# Shaping a nanobody against an Oceanispirochaeta RNA-binding protein

The target is an RNA-binding protein from Oceanispirochaeta, and the sequence used here may be a single domain of it.

Target sequence: MMNMSLLWKGVCSMSETTVQDVYLGNLSYDISDEDLYEILEQFGPVTDVNHIQKKGIAYVKFAQEEDAEMAIKSLEGVPFLGRKLIMDWAKPKKMSTRK

The site combines helical surface with a neighboring strand and loops, and the binder is a nanobody (VHH).

Starting nanobody: QVQLVESGGGLVQPGGSLRLSCAASGSSIENKPMGWYRQAPGKQRELVAHIIHKYLALYADSVKGRFTISRDNAKNTVYLQMNSLKPEDTAVYYCNEVERGYGGYRRGEARAGDSWGQGTQVTVSS

The predicted pose of the binder on its target:
Amino acid sequence: MMNMSLLWKGVCSMSETTVQDVYLGNLSYDISDEDLYEILEQFGPVTDVNHIQKKGIAYVKFAQEEDAEMAIKSLEGVPFLGRKLIMDWAKPKKMSTRK
Amino acid sequence: QVQLVESGGGLVQPGGSLRLSCAASGSSIENKPMGWYRQAPGKQRELVAHIIHKYLALYADSVKGRFTISRDNAKNTVYLQMNSLKPEDTAVYYCNEVERGYGGYRRGEARAGDSWGQGTQVTVSS
């Protein structure tokens, strides 16, 4: 007695839309996208870096949530070119830009 | 094949300072994730400082704010400046390449596995 709708519901509820970006702040303005990739990929595959260099912030996607957790734990508050790195889970993007 | 020679250890009083050197030969250590490890008698070797990137180093909680790792690529040498030394810092100190791409720096895993130098003894005694 296998219900195909239950199998589909189970698969669909493991959403690909719940992977949060990782926020990086207080970055030195001298940091390049290449620097960010080199640092972050030490923790695992990085699928995207959105670096807003003039604001000293970046939003980063890891392929695996566990790697992102490790990066946040390891890098939060670490001195980086004389500034303490801010690193945490990013807020949901769709609520912040009502235009 | 890289050879690593540690030096600069010694006997110091609590609160003292030492600077360790790790001279590499046979291969360049430029852009490699180099680290300092220590091993106290009867304990496992642990990673205490790690250059993860040209501008960024990570430290074990027990040494944060007291130890500073640095690199001089022209001399093919890595340094560990140790300040405010405590008796619990007593150990043999080794340098090695740190395993990349995994939480190896937290686990103290070196890339070469069992390829270690002689180390340099640091003794902090009142």

Numbering runs sequentially along each chain, without an antibody scheme. The target offers a hydrophobic patch (I39, F43, L75, V78, F80, L81) alongside acidic and polar helix residues (D35, E38, E41, Q42). The starting nanobody meets it with H53, Y55, L56 and L58 in CDR2, plus Y105 and R106 in CDR3.

All structures and outcomes here are computed, with a score for the predicted interface standing in for any experiment. Each variant is made from, and compared with, the best design so far, called the baseline.

## CDR2 and the hydrophobic patch

I52W is a far poorer predicted binder. The binder's isoleucine only grazes target I39, Q42 and F43, and with tryptophan the complex cannot be modelled reliably. The indole may be too large for the space against this helix.

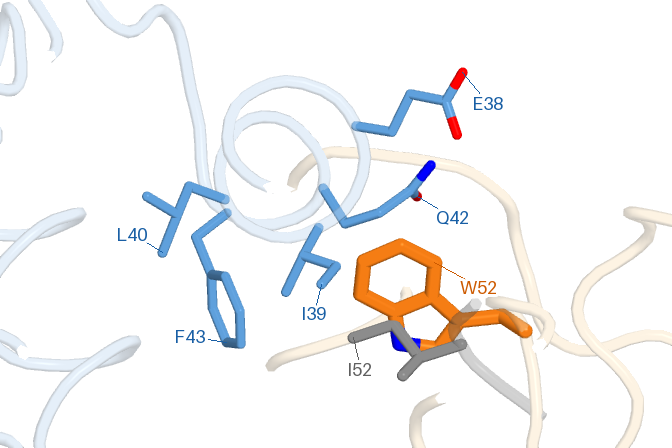
I52W is shown with target E38, I39, L40, Q42 and F43, with the old side chain gray, the new one orange and the target's residues blue. Throughout, dashed lines are the polar contacts of just the one model drawn; the text follows the consensus of the predictions, so the two can differ.

Y55P with L56Q is far inferior by the score. In the baseline, Y55 rests on target F80 and L81, while L56 lies against target I39, L75, V78 and F80. The variant has no dependable placement. A polar amide probably suits that greasy patch badly, and proline could distort the loop, but the effects cannot be separated.

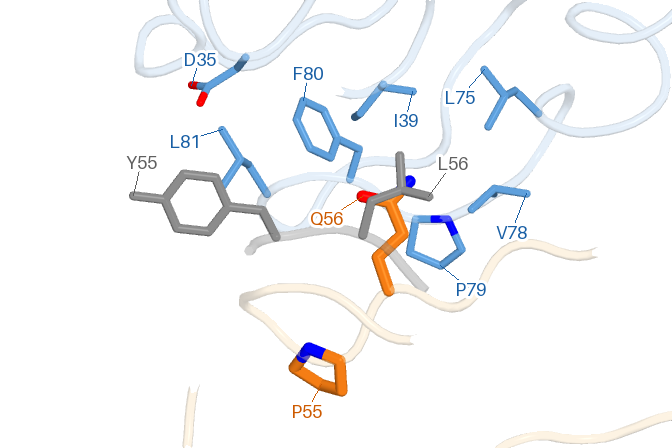
Y55P and L56Q appear with target D35, I39, L75, V78, P79, F80 and L81.

## CDR3 along the helices

R100S, G101S and Y105L together leave the score about level. S100 settles against target Q42, which arginine only brushed, while S101 loses glycine's faint contact with target E41 and Q42. L105 gives up tyrosine's packing on target F43 and S74 and its hydrogen bond to S74. Binder R107 now meets F43, perhaps compensating. The baseline stays.

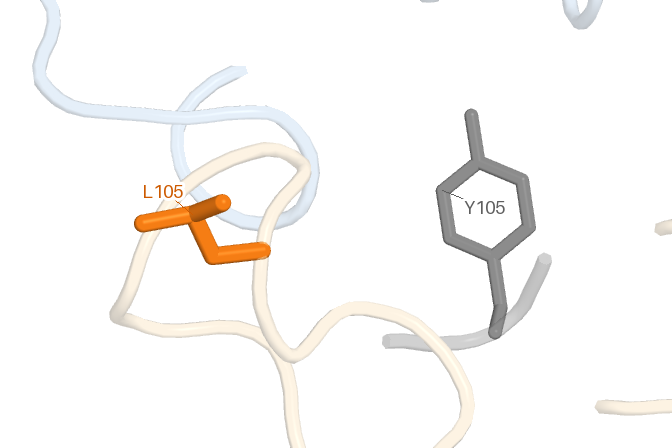
Y105L is shown with the old binder laid onto the new pose and no target residue close enough to draw.

R106G plus E109Y also makes no real difference to the score, and is not kept. Glycine loses the arginine's contact with target M70, and position 109 has no steady partner either way. Binder R100 gains packing on target E41 as binder Y105 leaves target F43. The arginine at 106 looks dispensable.

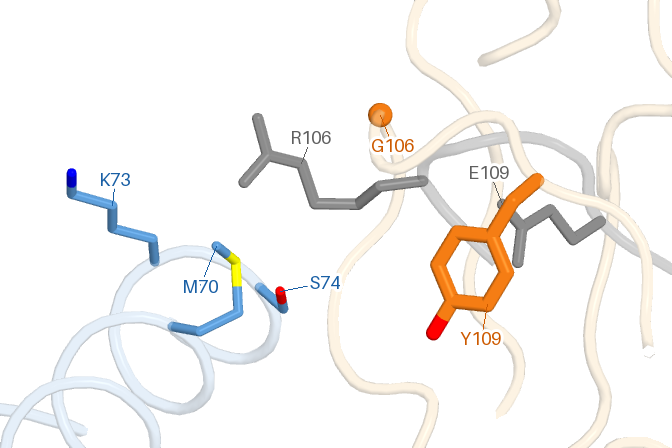
R106G and E109Y are drawn with target M70, K73 and S74.

R100K is a better predicted binder. Where arginine merely skimmed target Q42, lysine lies against target E41 and forms a salt bridge with it. Binder G103 also gains a backbone-to-backbone hydrogen bond with Q42, although binder Y105 loses target F43. Both residues are positive, so the advantage probably comes from how lysine's shorter, slimmer side chain fits. R100K joins the baseline.

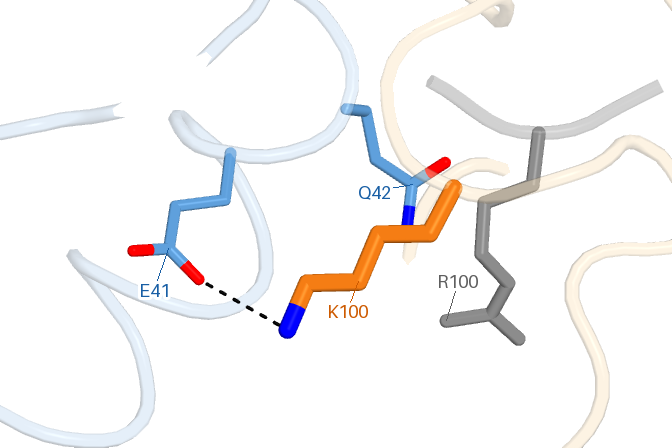
R100K is shown beside target E41 and Q42.

Combining P33D, L56W and the reversion K100R gives a far poorer predicted binder. No trustworthy complex emerges. The substitutions put an acid in CDR1 near target Q42, enlarge the leucine facing target I39, L75, V78 and F80, and remove the lysine paired with target E41. Any of them could contribute.

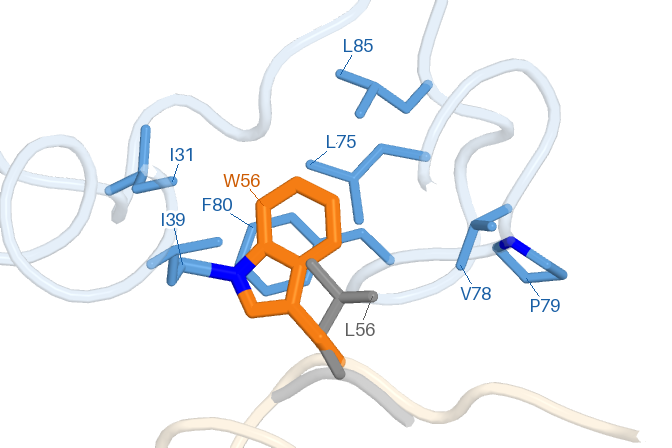
L56W appears among target I31, I39, L75, V78, P79, F80 and L85.

G103A scores about the same as the baseline and is not adopted. Glycine's backbone hydrogen bond to target Q42 disappears, and alanine makes no lasting contact. That bond seems to count for little in this version of the loop.

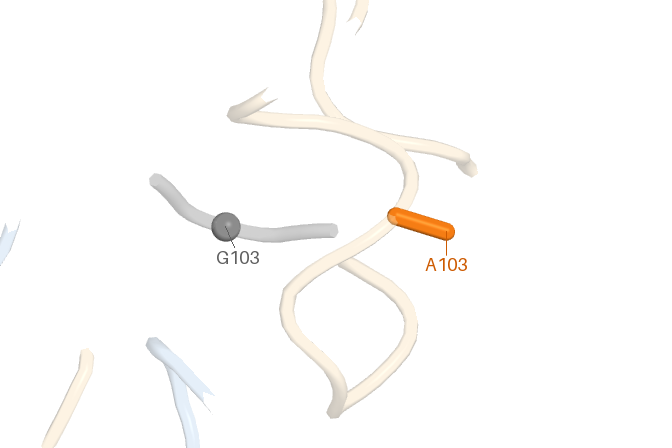
G103A is shown with the old binder overlaid on the new pose and no target residue within drawing range.

## Where both loops meet target Q42 and F43

The variant carrying I52V, V98T and G101L is inferior by the score. Binder I52 packs against target Q42 and F43 in the current baseline, whereas valine meets I39 and Q42 in a shifted pose. The CDR3 substitutions lose their light contacts around Q42, binder L58 leaves target S74, and binder G103 loses its backbone bond. The disturbance is too widespread to assign to one substitution.

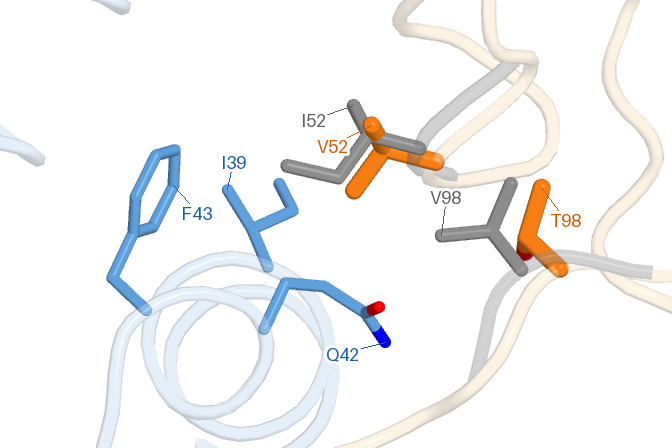
I52V and V98T are drawn with target I39, Q42 and F43.

I52F alone makes a poorer predicted binder. The ring keeps target Q42 and F43 and adds I39, and binder Y105 regains F43, but binder L56 loses target L75. Extra bulk may unseat the neighboring leucine, so added contacts need not mean a better fit.

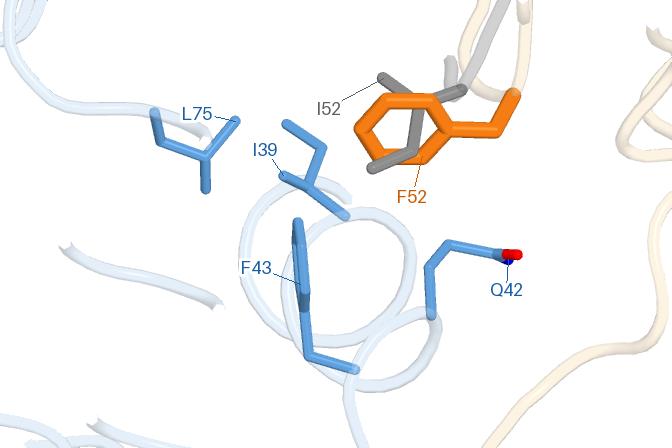
I52F is shown with target I39, Q42, F43 and L75.

L58W is inferior by the score. This CDR2 leucine sits against target F43, S74, L75 and V78, and the tryptophan variant cannot be placed with confidence. Both side chains are hydrophobic, which suggests a problem of size or shape.

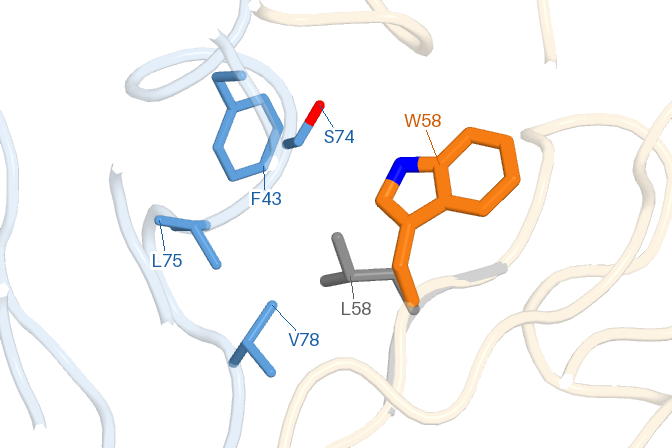
L58W, laid onto the earlier design's pose, appears with target F43, S74, L75 and V78.

Pairing L58I with K100L yields a poorer predicted binder. Isoleucine loses target F43 and only grazes S74, L75 and V78, perhaps because it branches closer to the backbone. L100 trades the salt bridge with target E41 for packing on Q42. Binder I52 gains a backbone hydrogen bond to Q42, but binder G103 loses its own, and binder H53 stops packing on target E38. Either substitution could explain the decline.

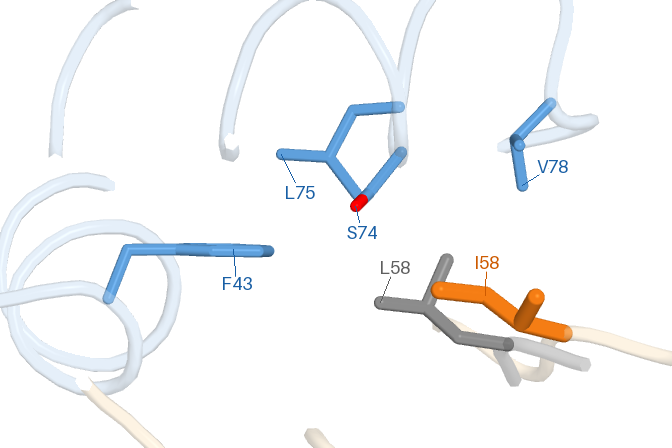
L58I is drawn with target F43, S74, L75 and V78.

By the score, G101L on its own is inferior. Glycine lies lightly along target E41 through G44, whereas leucine brushes only Q42. Binder Y102 picks up target G44, but binder I52 loses target F43. A bulky side chain here probably changes how CDR3 sits at the end of the helix.

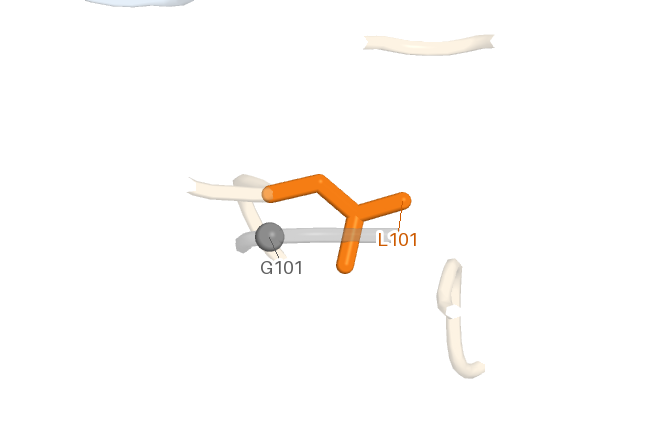
G101L is shown with the old binder superposed on the new pose and no target residue near enough to include.

I52T, G101H and Y102L together make a poorer predicted binder. Threonine retains just a trace of contact with target Q42, H101 only skims target E41, and L102 loses tyrosine's slight touch on Q42. Binder K54 gains a salt bridge to target D35 and packing on F80, while binder H53 loses its packing on target D35, E38 and I39. The new charge pair apparently cannot offset the lost packing.

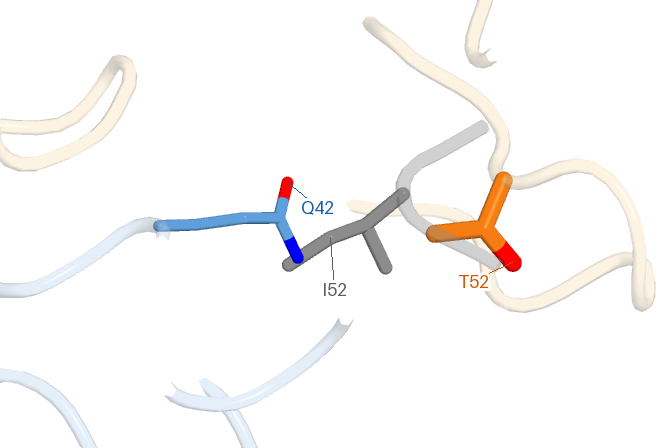
I52T appears with target Q42, with the old binder laid onto the new pose.

I52T with K54H is far inferior by the score. The isoleucine against target Q42 and F43 becomes smaller and polar, and the lysine near target D35 becomes a mostly neutral histidine. Both are plausible liabilities, but the predicted complex is too uncertain to show what happens.

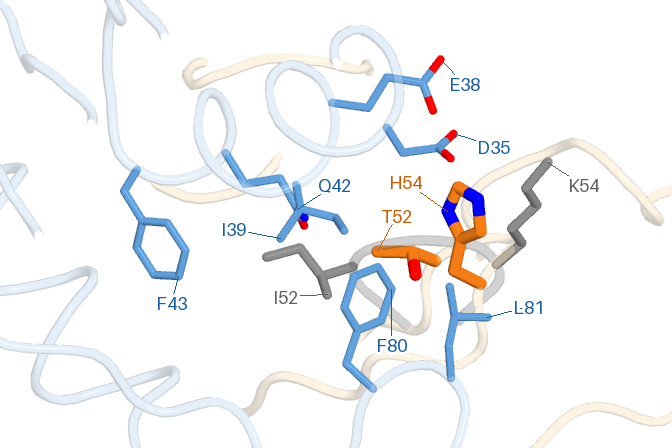
I52T and K54H are shown with target D35, E38, I39, Q42, F43, F80 and L81.

## The edge at target F80 and the middle of CDR3

Y55S, Y105F and R106G together give a better predicted binder. Serine only grazes target F80, where tyrosine covered F80 and L81. F105 loses faint contacts with target M70 and S74, and position 106 has no steady partner before or after. The contacts do not explain the gain. All three substitutions enter the baseline.

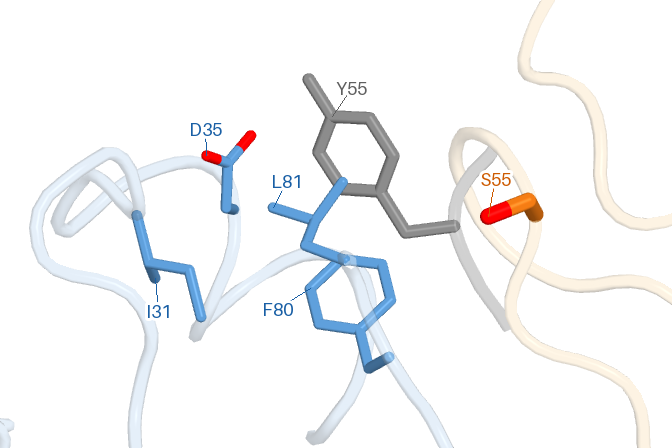
Y55S is drawn with target I31, D35, F80 and L81.

G103A with A110P is superior by the score, and both are carried forward. A103 keeps the backbone hydrogen bond to target Q42 and adds packing on Q42 and F43, while binder S55 settles onto target F80. Position 110 has no steady target contact as either residue. Since G103A alone was neutral earlier, the gain may come from proline restraining CDR3, or from alanine fitting better in the altered loop.

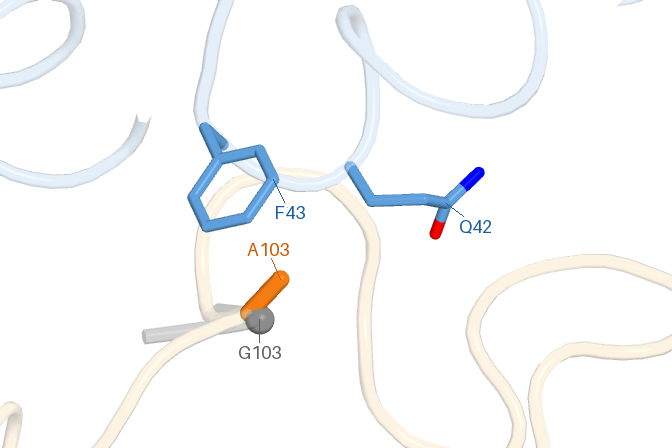
G103A appears beside target Q42 and F43.

## The helix face and the loops around it

I52Y, S55G and L56F produce a far poorer predicted binder. Y52 leaves target Q42 and F43 to hydrogen-bond with D35 and E38 and lean on E38 and I39. G55 loses target F80 and L81, while F56 keeps leucine's partners and adds target L85. In the shifted pose, binder K54 pairs with D35 and binder K100 reaches E38, but binder H53 loses its D35 hydrogen bond and its packing on I39 and F80. The larger rings may force a less favorable arrangement.

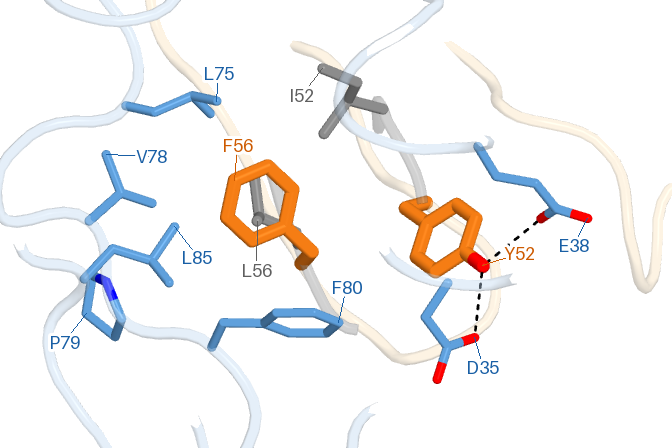
I52Y and L56F are shown with target D35, E38, L75, V78, P79, F80 and L85.

K100N is inferior by a wide margin in the score. Asparagine loses both the packing and the salt bridge with target E41 and just brushes Q42, and binder I52 loses target F43. This single substitution suggests that lysine's reach and charge matter greatly here.

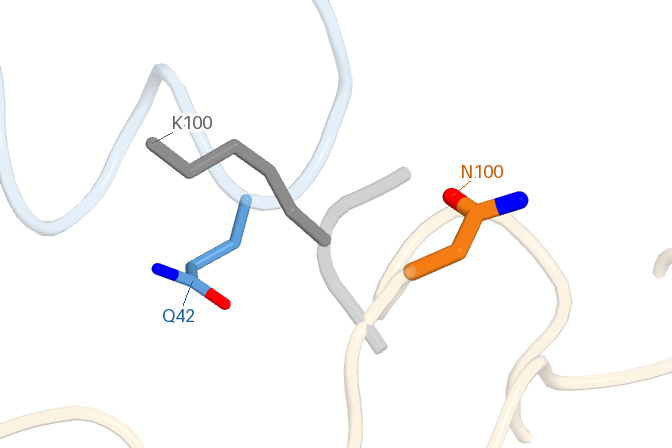
K100N is drawn with target Q42, with the old binder overlaid on the new pose.

A57S plus G108P makes a better predicted binder and becomes the baseline. Position 57 in CDR2 only grazes target V78 as either residue, position 108 in CDR3 has no steady contact, and binder L56 loses target L75. These contacts do not account for the improvement, though proline might favor a useful loop shape.

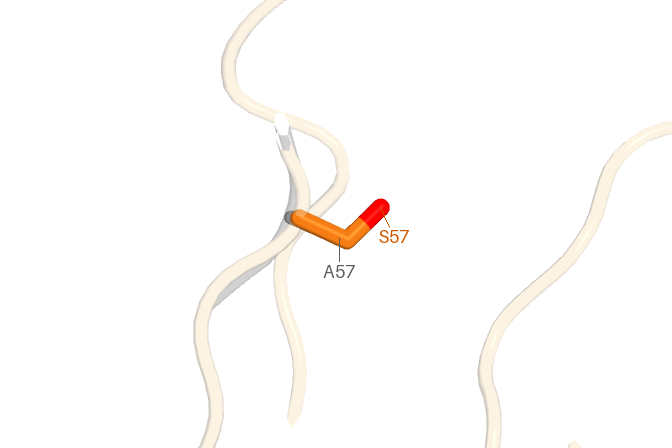
A57S is shown with no target residue close enough to draw.

## The whole interface

The best design carries Y55S, A57S, R100K, G103A, Y105F, R106G, G108P and A110P. It is a far better predicted binder than the starting nanobody, and its interface is modelled with confidence.

Final nanobody: QVQLVESGGGLVQPGGSLRLSCAASGSSIENKPMGWYRQAPGKQRELVAHIIHKSLSLYADSVKGRFTISRDNAKNTVYLQMNSLKPEDTAVYYCNEVEKGYAGFGRPEPRAGDSWGQGTQVTVSS

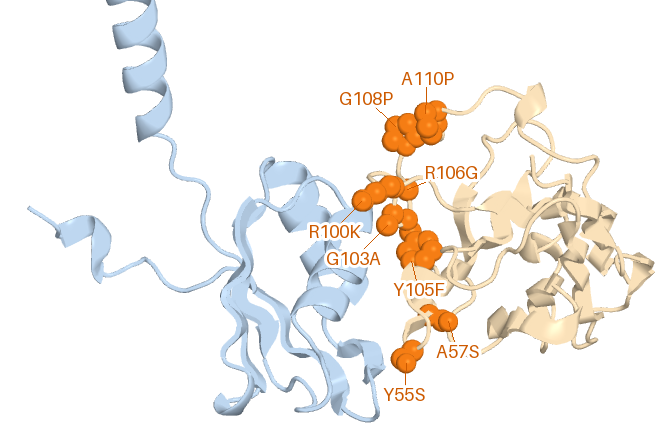
The whole final complex is shown with the target pale blue, the binder pale orange and side chains that differ from the start as orange spheres.

In CDR2, the predictions favor medium-sized aliphatic side chains: I52 against target I39, Q42 and F43, L56 against target I39, V78 and F80, and L58 against target L75 and V78. Every variant that alters one of them scores lower, although L56 is only changed in combination. Binder H53, never substituted, hydrogen-bonds to target D35, and a small serine suffices at binder position 55.

In CDR3, they favor lysine at 100 to pair with target E41, and small residues at 101 and 103. In the final model, the backbone of binder G101, Y102 and A103 hydrogen-bonds to that of target Q42, which binder P33 also contacts. Binder R107, likewise never varied, forms a salt bridge with target D67, bonds to the backbone of target F43 and rests on target M70. Prolines at binder positions 108 and 110 accompany gains, but neither is tested alone.

The predictions argue against aromatic bulk at binder positions 52 and 58, a large side chain at 101, and replacing the lysine at 100. Less directly, they also discourage a smaller or polar residue at 52 and a polar or oversized one at 56.